The target is an ANR family transcriptional regulator from Serratia marcescens.

Target sequence: MTTTNGVDKTAEALAAAMFAPGSSRERHRLLSTQAAQLERNGQYDAAMRTWMQAANQALYDVERHWCESRAQWCEQCLQRQG

Starting antibody Fv, numbered sequentially along each chain, with H: marking heavy-chain residues, L: light-chain residues and no prefix those of the target: VH: EVQLVESGGGLMRPGGSLKLSCAASGFTFSDYAMSWVRQTPEKRLEWVAYINDGGGVKYYADTEKGRFTISRDNAKNTLYLQLSSLKIEDTAMYYCVRWKGLLYGIDYWGQGTSVTVSS VL: DIKMTQSPSSMYASLGERVTFTCKASQDIYNFLSWFQQRPGKSPKTLIYRASRLLDGVPSRFSGSGSGQDYSLTISSLEYEDMGVYFCLQTWDRPWTFGGGTKLELK

Co-folded model of the target and the binder:
Amino acid sequence: MTTTNGVDKTAEALAAAMFAPGSSRERHRLLSTQAAQLERNGQYDAAMRTWMQAANQALYDVERHWCESRAQWCEQCLQRQG
Amino acid sequence: EVQLVESGGGLMRPGGSLKLSCAASGFTFSDYAMSWVRQTPEKRLEWVAYINDGGGVKYYADTEKGRFTISRDNAKNTLYLQLSSLKIEDTAMYYCVRWKGLLYGIDYWGQGTSVTVSS
Amino acid sequence: DIKMTQSPSSMYASLGERVTFTCKASQDIYNFLSWFQQRPGKSPKTLIYRASRLLDGVPSRFSGSGSGQDYSLTISSLEYEDMGVYFCLQTWDRPWTFGGGTKLELK
């Protein structure tokens, strides 16, 4: 990878392949980012559901478990509202 | 053993009001969200309302449009459903149900109480 | 609203047979799917939550499977007490909606 005037086409090509539109990996990344934003905004119902969508796209058990744990946290926050 | 016992149903005319109760026992009532679900004479099941553990979050099916109010009294282990402006279409068996959690679903059903609305 | 479709409305089976019920959602519901049994004259009883998780005390002959829009409940070997109507429920998005049910009758 170069940080000067060159464009690193190899790193860009690898990222594009990994996160190609419609890939499970890209869907997981977008959903996780969205869920985290919703959670930070206190929109716990939407965050909980979006974390579960992200869990559904996870390729690895640890990623799925993390998303499910965040969803469970959001559920608890939602139950405490009011 | 988890028990949910509904009461307060009856025969009503259109436009009337009725308050259903559900007595809970065998679990820590204040730890669980609750709902009302009804079963029509055609045997279709319809979710009616949801209330969270503490009562601060409530959801309603659109068809009720402000006619029904869910509430709870955690000190009395009792769930309520206030039915107002009753219509013939509200005729059903009304069930009290407990949620395992929103991530999981409904785990226990009550015995049901019958509401009949006819002119 | 998410529509839940169960078909057929009734089916016939003999004791000891393997029986499979199906439930189709009008969109992905991400395994937020429950199955209930209603025996004649009784209130519904929960069998399965989260598509495949058996509620404690439910006989192991019941199992659930599926994902996305398509879900199934299976009884591995039918017993007399399994007569009744089987309903599915999606709890993914409000309003939460039930299928129309499938009645199981013994031959």
């Amino acid at each position: 990878m170069t940080t000067t005037n060159g464009v690193d086409k190899t790193a860009e090509a690898l990222a594009a392949a990994m996160f190609a539109p419609g890939s499970s990996r890209e869907r997981h990344r977008l959903l996780s980012t969205q869920a985290a934003q919703l959670e930070r905004n206190g929109q716990y119902d939407a965050a909980m559901r979006t974390w579960m969508q992200a869990a559904n796209q996870a390729l690895y058990d640890v990623e799925r478990h993390w998303c499910e744990s965040r969803a469970q946290w959001c559920e608890q926050c939602l139950q405490r509202q009011g | 053993e988890v028990q949910l016992v509904e009461s307060g149903g009856g025969l009503m005319r259109p436009g009337g009001s009725l308050k259903l109760s559900c007595a809970a026992s065998g679990f820590t009532f204040s730890d669980y969200a609750m709902s009302w679900v009804r079963q029509t004479p055609e045997k279709r099941l319809e979710w009616v309302a949801y209330i969270n553990d503490g009562g601060g979050v409530k959801y309603y099916a659109d068809t009720e449009k402000g006619r029904f109010t869910i509430s709870r009294d955690n000190a009395k282990n009792t769930l309520y459903l206030q039915l107002s402006s009753l219509k013939i279409e509200d005729t059903a068996m009304y069930y009290c149900v407990r949620w395992k959690g929103l991530l999981y679903g409904i785990d226990y059903w009550g015995q049901g109480t019958s509401v009949t609305v006819s002119s | 609203d998410i529509k839940m479709t169960q078909s057929p409305s009734s089916m016939y089976a003999s004791l000891g047979e393997r029986v499979t019920f199906t439930c189709k959602a009008s969109q992905d519901i991400y395994n937020f799917l429950s199955w209930f049994q209603q025996r004649p004259g009784k209130s519904p009883k929960t069998l399965i939550y989260r598509a495949s998780r058996l509620l404690d005390g439910v006989p192991s002959r019941f199992s659930g499977s599926g994902s996305g829009q398509d879900y199934s409940l299976t009884i591995s070997s039918l017993e007399y007490e399994d007569m009744g109507v089987y309903f599915c429920l999606q709890t993914w998005d409000r309003p939460w909606t039930f299928g129309g049910g499938t009645k199981l009758e013994l031959k």

All the structures and binding effects that follow are computed predictions, and none has been measured.

We begin with H:G54A+L:F32L, which ranks better than the starting design. In CDR-H2, the glycine has no lasting contact, while alanine's methyl group brushes Q79, R80 and Q81, and nearby H:N52 now packs against Q79. In CDR-L1, the leucine gives up the phenylalanine's packing on M52. A snugger CDR-H2 may outweigh that loss, but we cannot divide the credit. This mutant becomes the baseline, the design we build on and compare against.

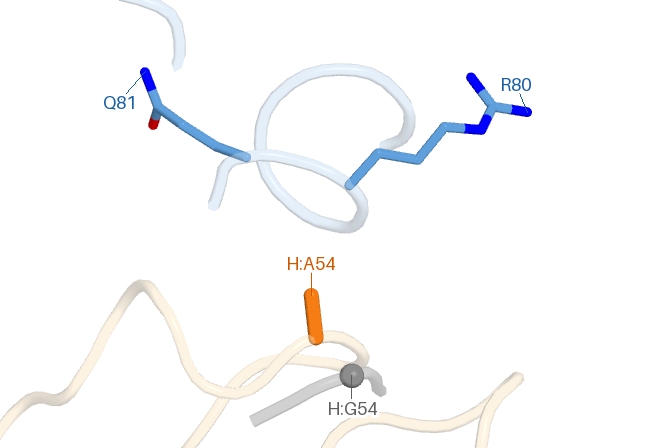
H:G54A near target R80 and Q81, with the old side chain in gray, the new one in orange and target residues in blue. These views use one predicted model apiece and draw its polar contacts as dashes; the text goes by what most predictions agree on, which may be fewer bonds.

H:L103F+L:R94K ranks far worse, and the baseline stays. H:L103, in CDR-H3, normally nestles among M48, M52, A71, Q72 and E75, with its backbone hydrogen-bonded to E75. L:R94, in CDR-L3, forms a salt bridge with D45, though it lies near the like-charged R49. The mutant cannot be placed reliably on the target. A rigid ring may not fit the leucine's niche, or lysine may reach D45 less well.

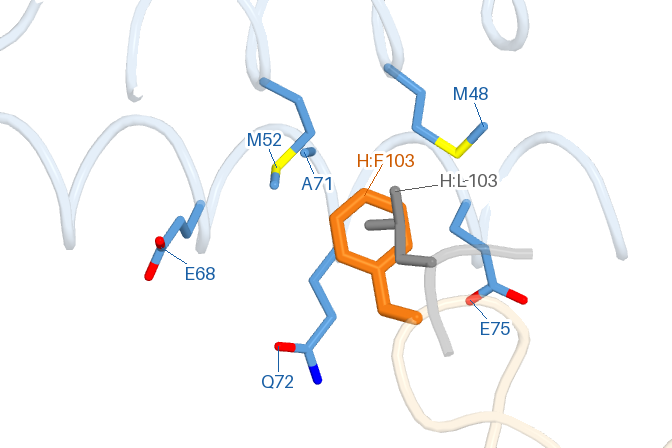
H:L103F with target M48, M52, E68, A71, Q72 and E75.

With H:Y50W+H:Y104N we get a better predicted binder. Neither tyrosine nor tryptophan at H:50, in CDR-H2, holds a steady contact here. In CDR-H3, H:Y104 hydrogen-bonds to Q72, whereas the shorter asparagine only grazes E75. The contacts do not explain the gain, though they suggest that the Q72 bond is dispensable. Both replacements join the baseline.

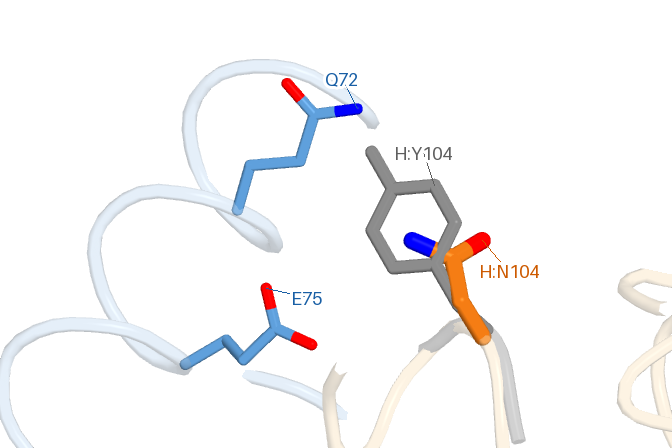
H:Y104N with target Q72 and E75.

H:N52Y+L:D93W is predicted to be very damaging, and we discard it. The small amide of H:N52 hydrogen-bonds to the backbone of L78, Q79 and Q81, where a target helix runs out into a loop. L:D93, in CDR-L3, has no regular partner. With both aromatics installed, no convincing complex emerges. Tyrosine probably cannot reproduce those close-range bonds, although the tryptophan may share the blame.

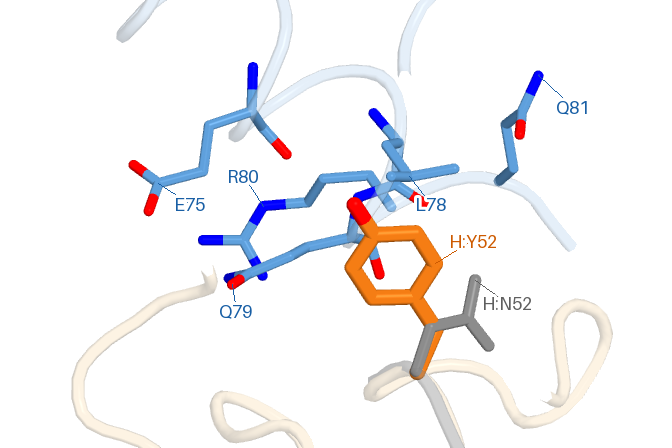
H:N52Y, overlaid on the baseline's pose, with target E75, L78, Q79, R80 and Q81.

The pair H:D31E+L:L32K is expected to reduce affinity sharply and is set aside. H:31, in CDR-H1, stays free of the target with either acid, and lysine loses the faint touch of L:L32 on M52. Elsewhere, L:D93 gains a salt bridge with R49 and L:R94 is no longer close to that arginine. Those changes look favorable, so the contacts leave the drop unexplained. One possibility is that a charge is unwelcome beside the greasy M52.

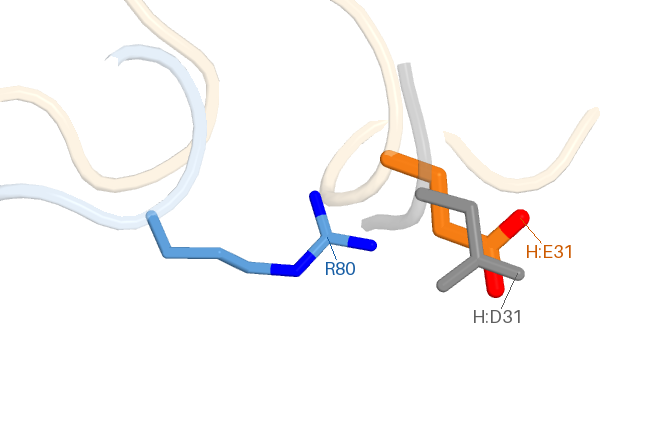
H:D31E with target R80.

H:N52L, on its own, is a much poorer predicted binder, so the asparagine stays. Leucine is similar in size and packs against Q79 and G82, but its side chain cannot form hydrogen bonds, and those to the target backbone disappear. H:V57 also loses its packing on L78 and Q81, and H:L102 on L78. A new salt bridge from L:D93 to R49 does not compensate. We can infer that the amide holds this end of the interface in register.

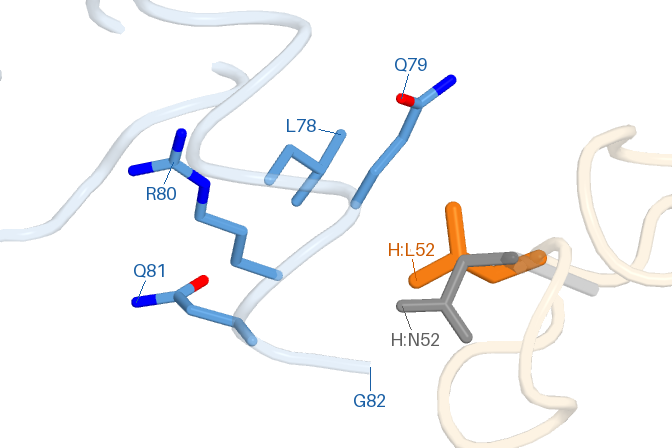
H:N52L with target L78, Q79, R80, Q81 and G82.

H:Y59K+H:L103F ranks far below the baseline and is dropped. It removes the tyrosine that hydrogen-bonds to D45 from CDR-H2, along with the leucine lodged against M48 and M52. Lysine could in principle pair with D45, but no dependable binding arrangement is found. Phenylalanine at H:103 has now accompanied two large losses, which casts suspicion on its shape without isolating it.

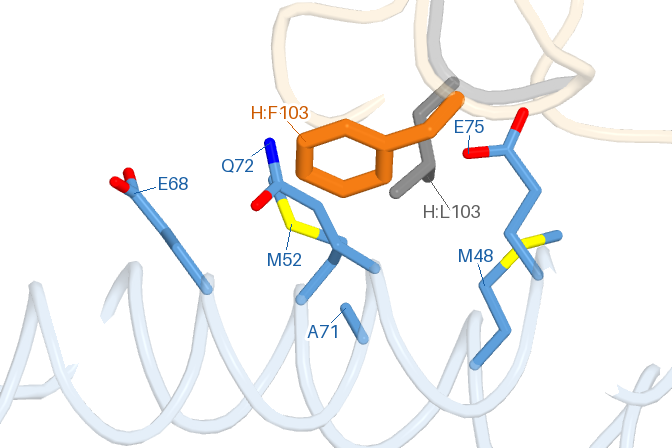
H:L103F with target M48, M52, E68, A71, Q72 and E75.

L:W92E is predicted to be strongly harmful, and we keep the tryptophan. Its broad ring, in CDR-L3, lies across R49, M52 and Q53. Glutamate instead hydrogen-bonds to Q53 and, through its backbone, to R49, while H:L102 loses packing on L78 and H:L103 on E75. An acid may look like a natural partner for R49, but this patch seems to need a large nonpolar cover.

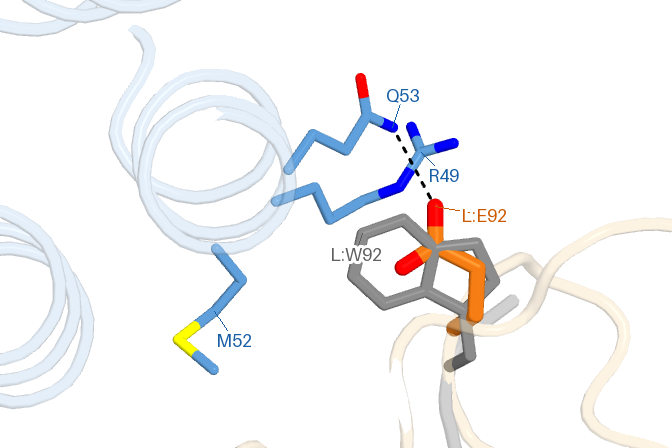
L:W92E with target R49, M52 and Q53.

For H:N52Y+H:L102F the ranking is far worse, leaving the baseline unchanged. H:L102, in CDR-H3, ordinarily packs against M48 and L78 and bonds to E75 through its backbone. With rings here and at H:52, the complex has no trustworthy geometry. Losing the asparagine's hydrogen bonds could be enough to account for that, so we learn little about the phenylalanine itself.

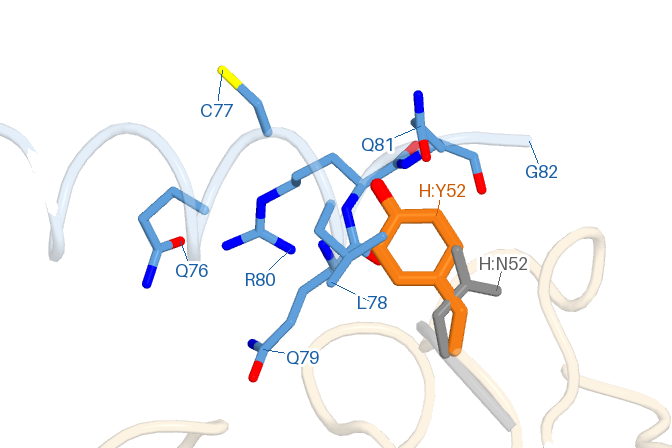
H:N52Y, superimposed on the baseline's pose, with target residues Q76 through G82.

H:D53I is expected to enhance affinity. The aspartate, in CDR-H2, has a salt bridge with R80, as well as packing and a backbone hydrogen bond with Q79. Isoleucine gives up the salt bridge but still packs and bonds to Q79. Around it, H:A54 gains a backbone-to-backbone bond with Q79 and packing on R80, and H:W50 settles against L78, although CDR-H3 loses some contact with L78 and E75. Exposed salt bridges are often worth little, and a better-seated CDR-H2 appears to be worth more. We carry the isoleucine into the baseline.

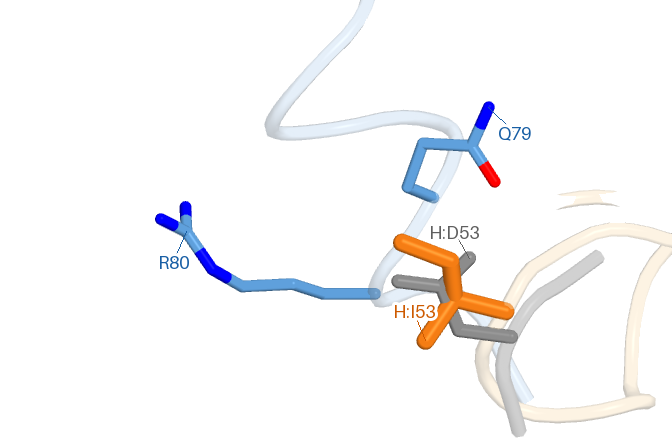
H:D53I with target Q79 and R80.

H:K100L+L:A51T is predicted to be tolerated, with no real gain, so we do not adopt it. These positions, in CDR-H3 and CDR-L2, make no sustained contact with the target before or after replacement, which probably explains the indifference.

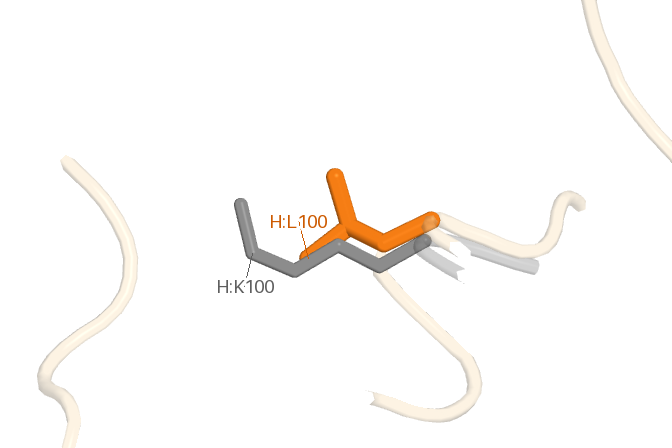
H:K100L, with no target residue near enough to draw.

H:K100L alone also ranks about level, and the baseline stands. Neither lysine nor leucine engages the target, though the backbone of H:L103 regains its hydrogen bond to E75. The positive charge at H:100 seems to contribute little.

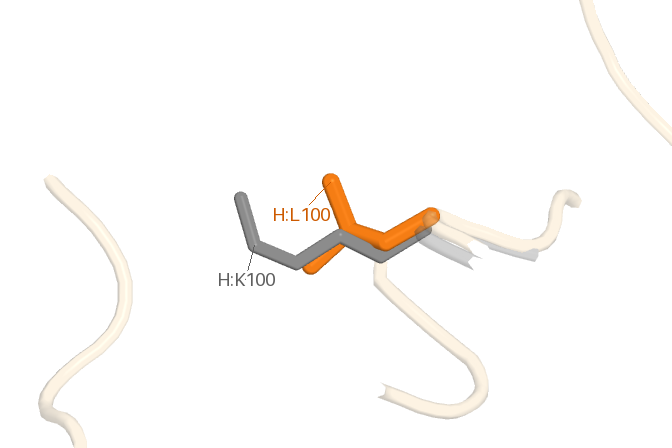
H:K100L, shown without target residues because none is close.

L:N31G+L:A51T is predicted to be harmless but no improvement, and is not kept. Old and new residues alike, in CDR-L1 and CDR-L2, lack steady contacts. Nearby, L:Y30 picks up a hydrogen bond to target Q53, while H:L103 loses packing on Q72, and these shifts may simply offset each other.

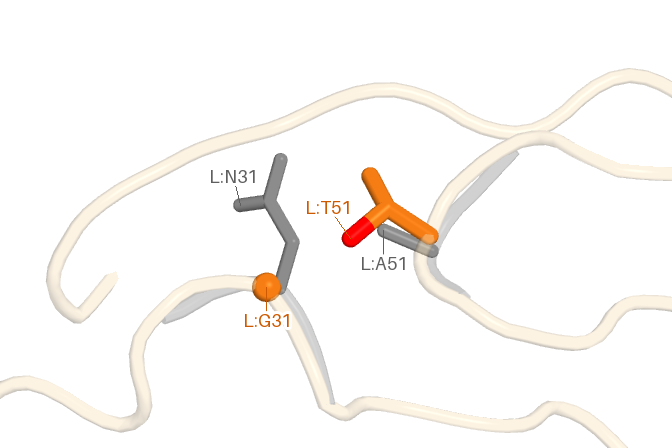
L:N31G+L:A51T, with no target residue within drawing range.

H:I53T+H:Y59H gives a poorer predicted binder, and we return to the baseline. Threonine retains the contacts with Q79 and adds a hydrogen bond to its backbone, yet H:A54 loses its hold on Q79 and R80, and H:W50 on L78. Histidine, shorter than tyrosine, neither bonds to D45 nor packs against it. Either replacement could be responsible.

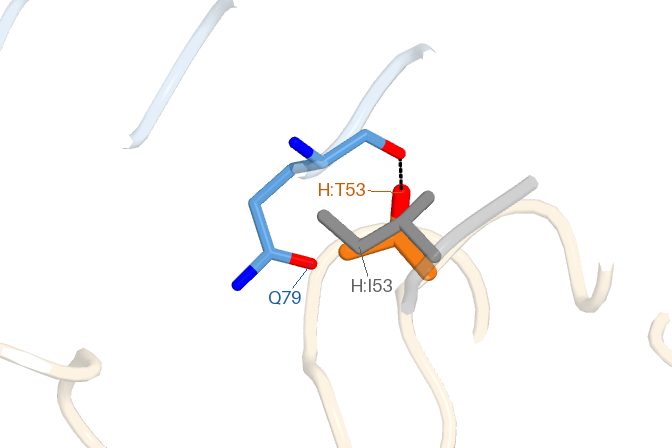
H:I53T with target Q79.

H:I53Q ranks worse, so isoleucine remains. Glutamine still packs against Q79 but loses the backbone hydrogen bond to it. H:N52 also loses packing on Q79, H:L102 loses packing on E75, and the salt bridge from L:R50 to E68 breaks, although H:L103 regains contact with E75. Taken with aspartate and threonine, this suggests that a branched, nonpolar side chain seats the loop better than a polar one.

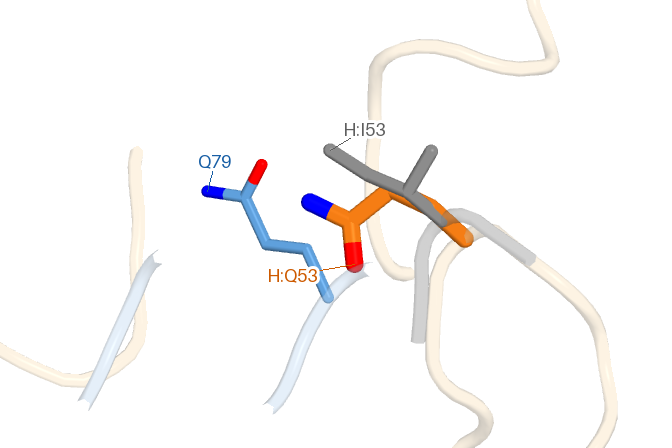
H:I53Q with target Q79.

H:G101T leaves predicted affinity essentially unchanged and is not taken forward. At this CDR-H3 position, glycine and threonine both just skim E75, and the H:L103 backbone bond to E75 returns. There appears to be room for a small side chain, but little to gain from it.

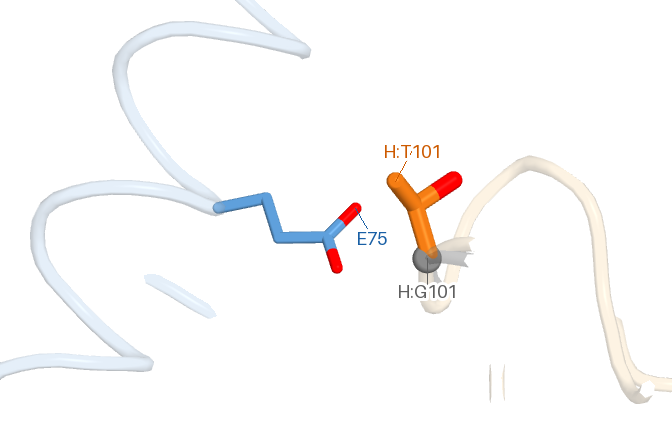
H:G101T with target E75.

H:G56V+H:G101Y is predicted to be severely damaging, and both glycines stay. H:G56, in CDR-H2, lightly touches Q81 and G82, while valine packs on G82. The tyrosine goes from glycine's slight touch on E75 to packing against E75 and Q76, with a hydrogen bond to Q76. The H:L103 bond to E75 returns, but L:W92 loses its packing on M52. So added contacts need not help: valine may strain a turn that favors glycine, or the bulky tyrosine may shift the antibody.

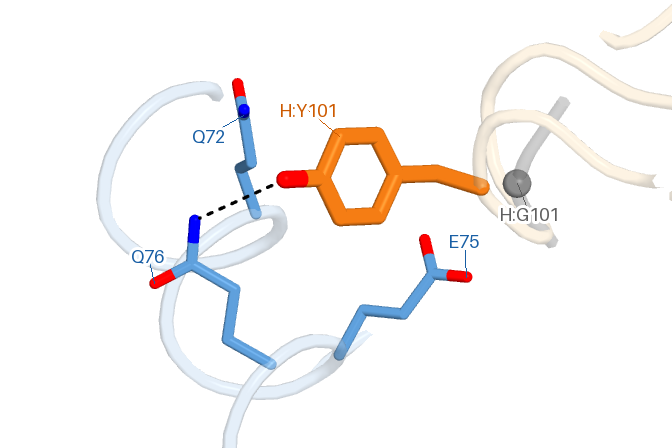
H:G101Y with target Q72, E75 and Q76.

The best design overall therefore carries H:Y50W+H:D53I+H:G54A+H:Y104N+L:F32L. It ranks far better than the start, and its interface is predicted with confidence.

Final sequence: VH: EVQLVESGGGLMRPGGSLKLSCAASGFTFSDYAMSWVRQTPEKRLEWVAWINIAGGVKYYADTEKGRFTISRDNAKNTLYLQLSSLKIEDTAMYYCVRWKGLLNGIDYWGQGTSVTVSS VL: DIKMTQSPSSMYASLGERVTFTCKASQDIYNLLSWFQQRPGKSPKTLIYRASRLLDGVPSRFSGSGSGQDYSLTISSLEYEDMGVYFCLQTWDRPWTFGGGTKLELK

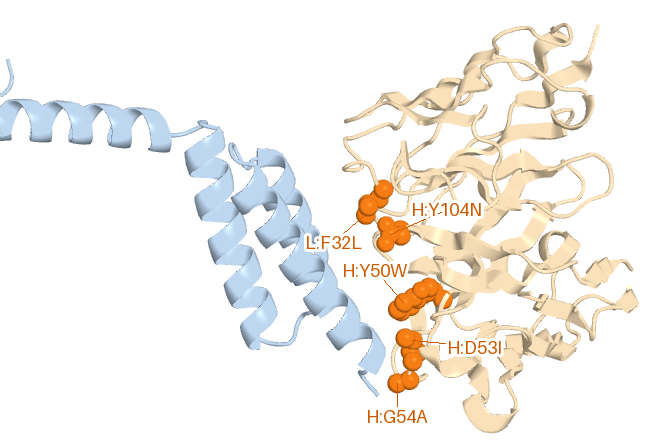
The whole final complex, with the target in pale blue, the binder in pale orange and side chains that differ from the start as orange spheres.

So what does this target want? Along L78 to Q81, the predictions favor a closely seated CDR-H2: the amide of H:N52 bonding to the target backbone, a branched nonpolar residue at H:53, and the packing of H:W50, H:A54 and H:V57. Over the helical surface around M48 and M52, they favor the leucines H:L102 and H:L103 and the broad ring of L:W92, with L:Y30 resting on Q53 and N56. The best design also meets the target's acids, with H:Y59 and L:R94 at D45 and L:R50 at E68. The clearest single-replacement evidence is for H:N52, H:I53 and L:W92, while H:100, L:31 and L:51 appear permissive.

The predictions argue against removing the amide at H:52, putting an acid at L:92, or using polar residues at H:53. More tentatively, because these were tried only in pairs, they discourage aromatic rings at H:101 to H:103, valine at H:56, lysine at L:32 and loss of the tyrosine at H:59. Above all, they favor preserving backbone hydrogen bonds and close nonpolar fit over adding charges or bulk.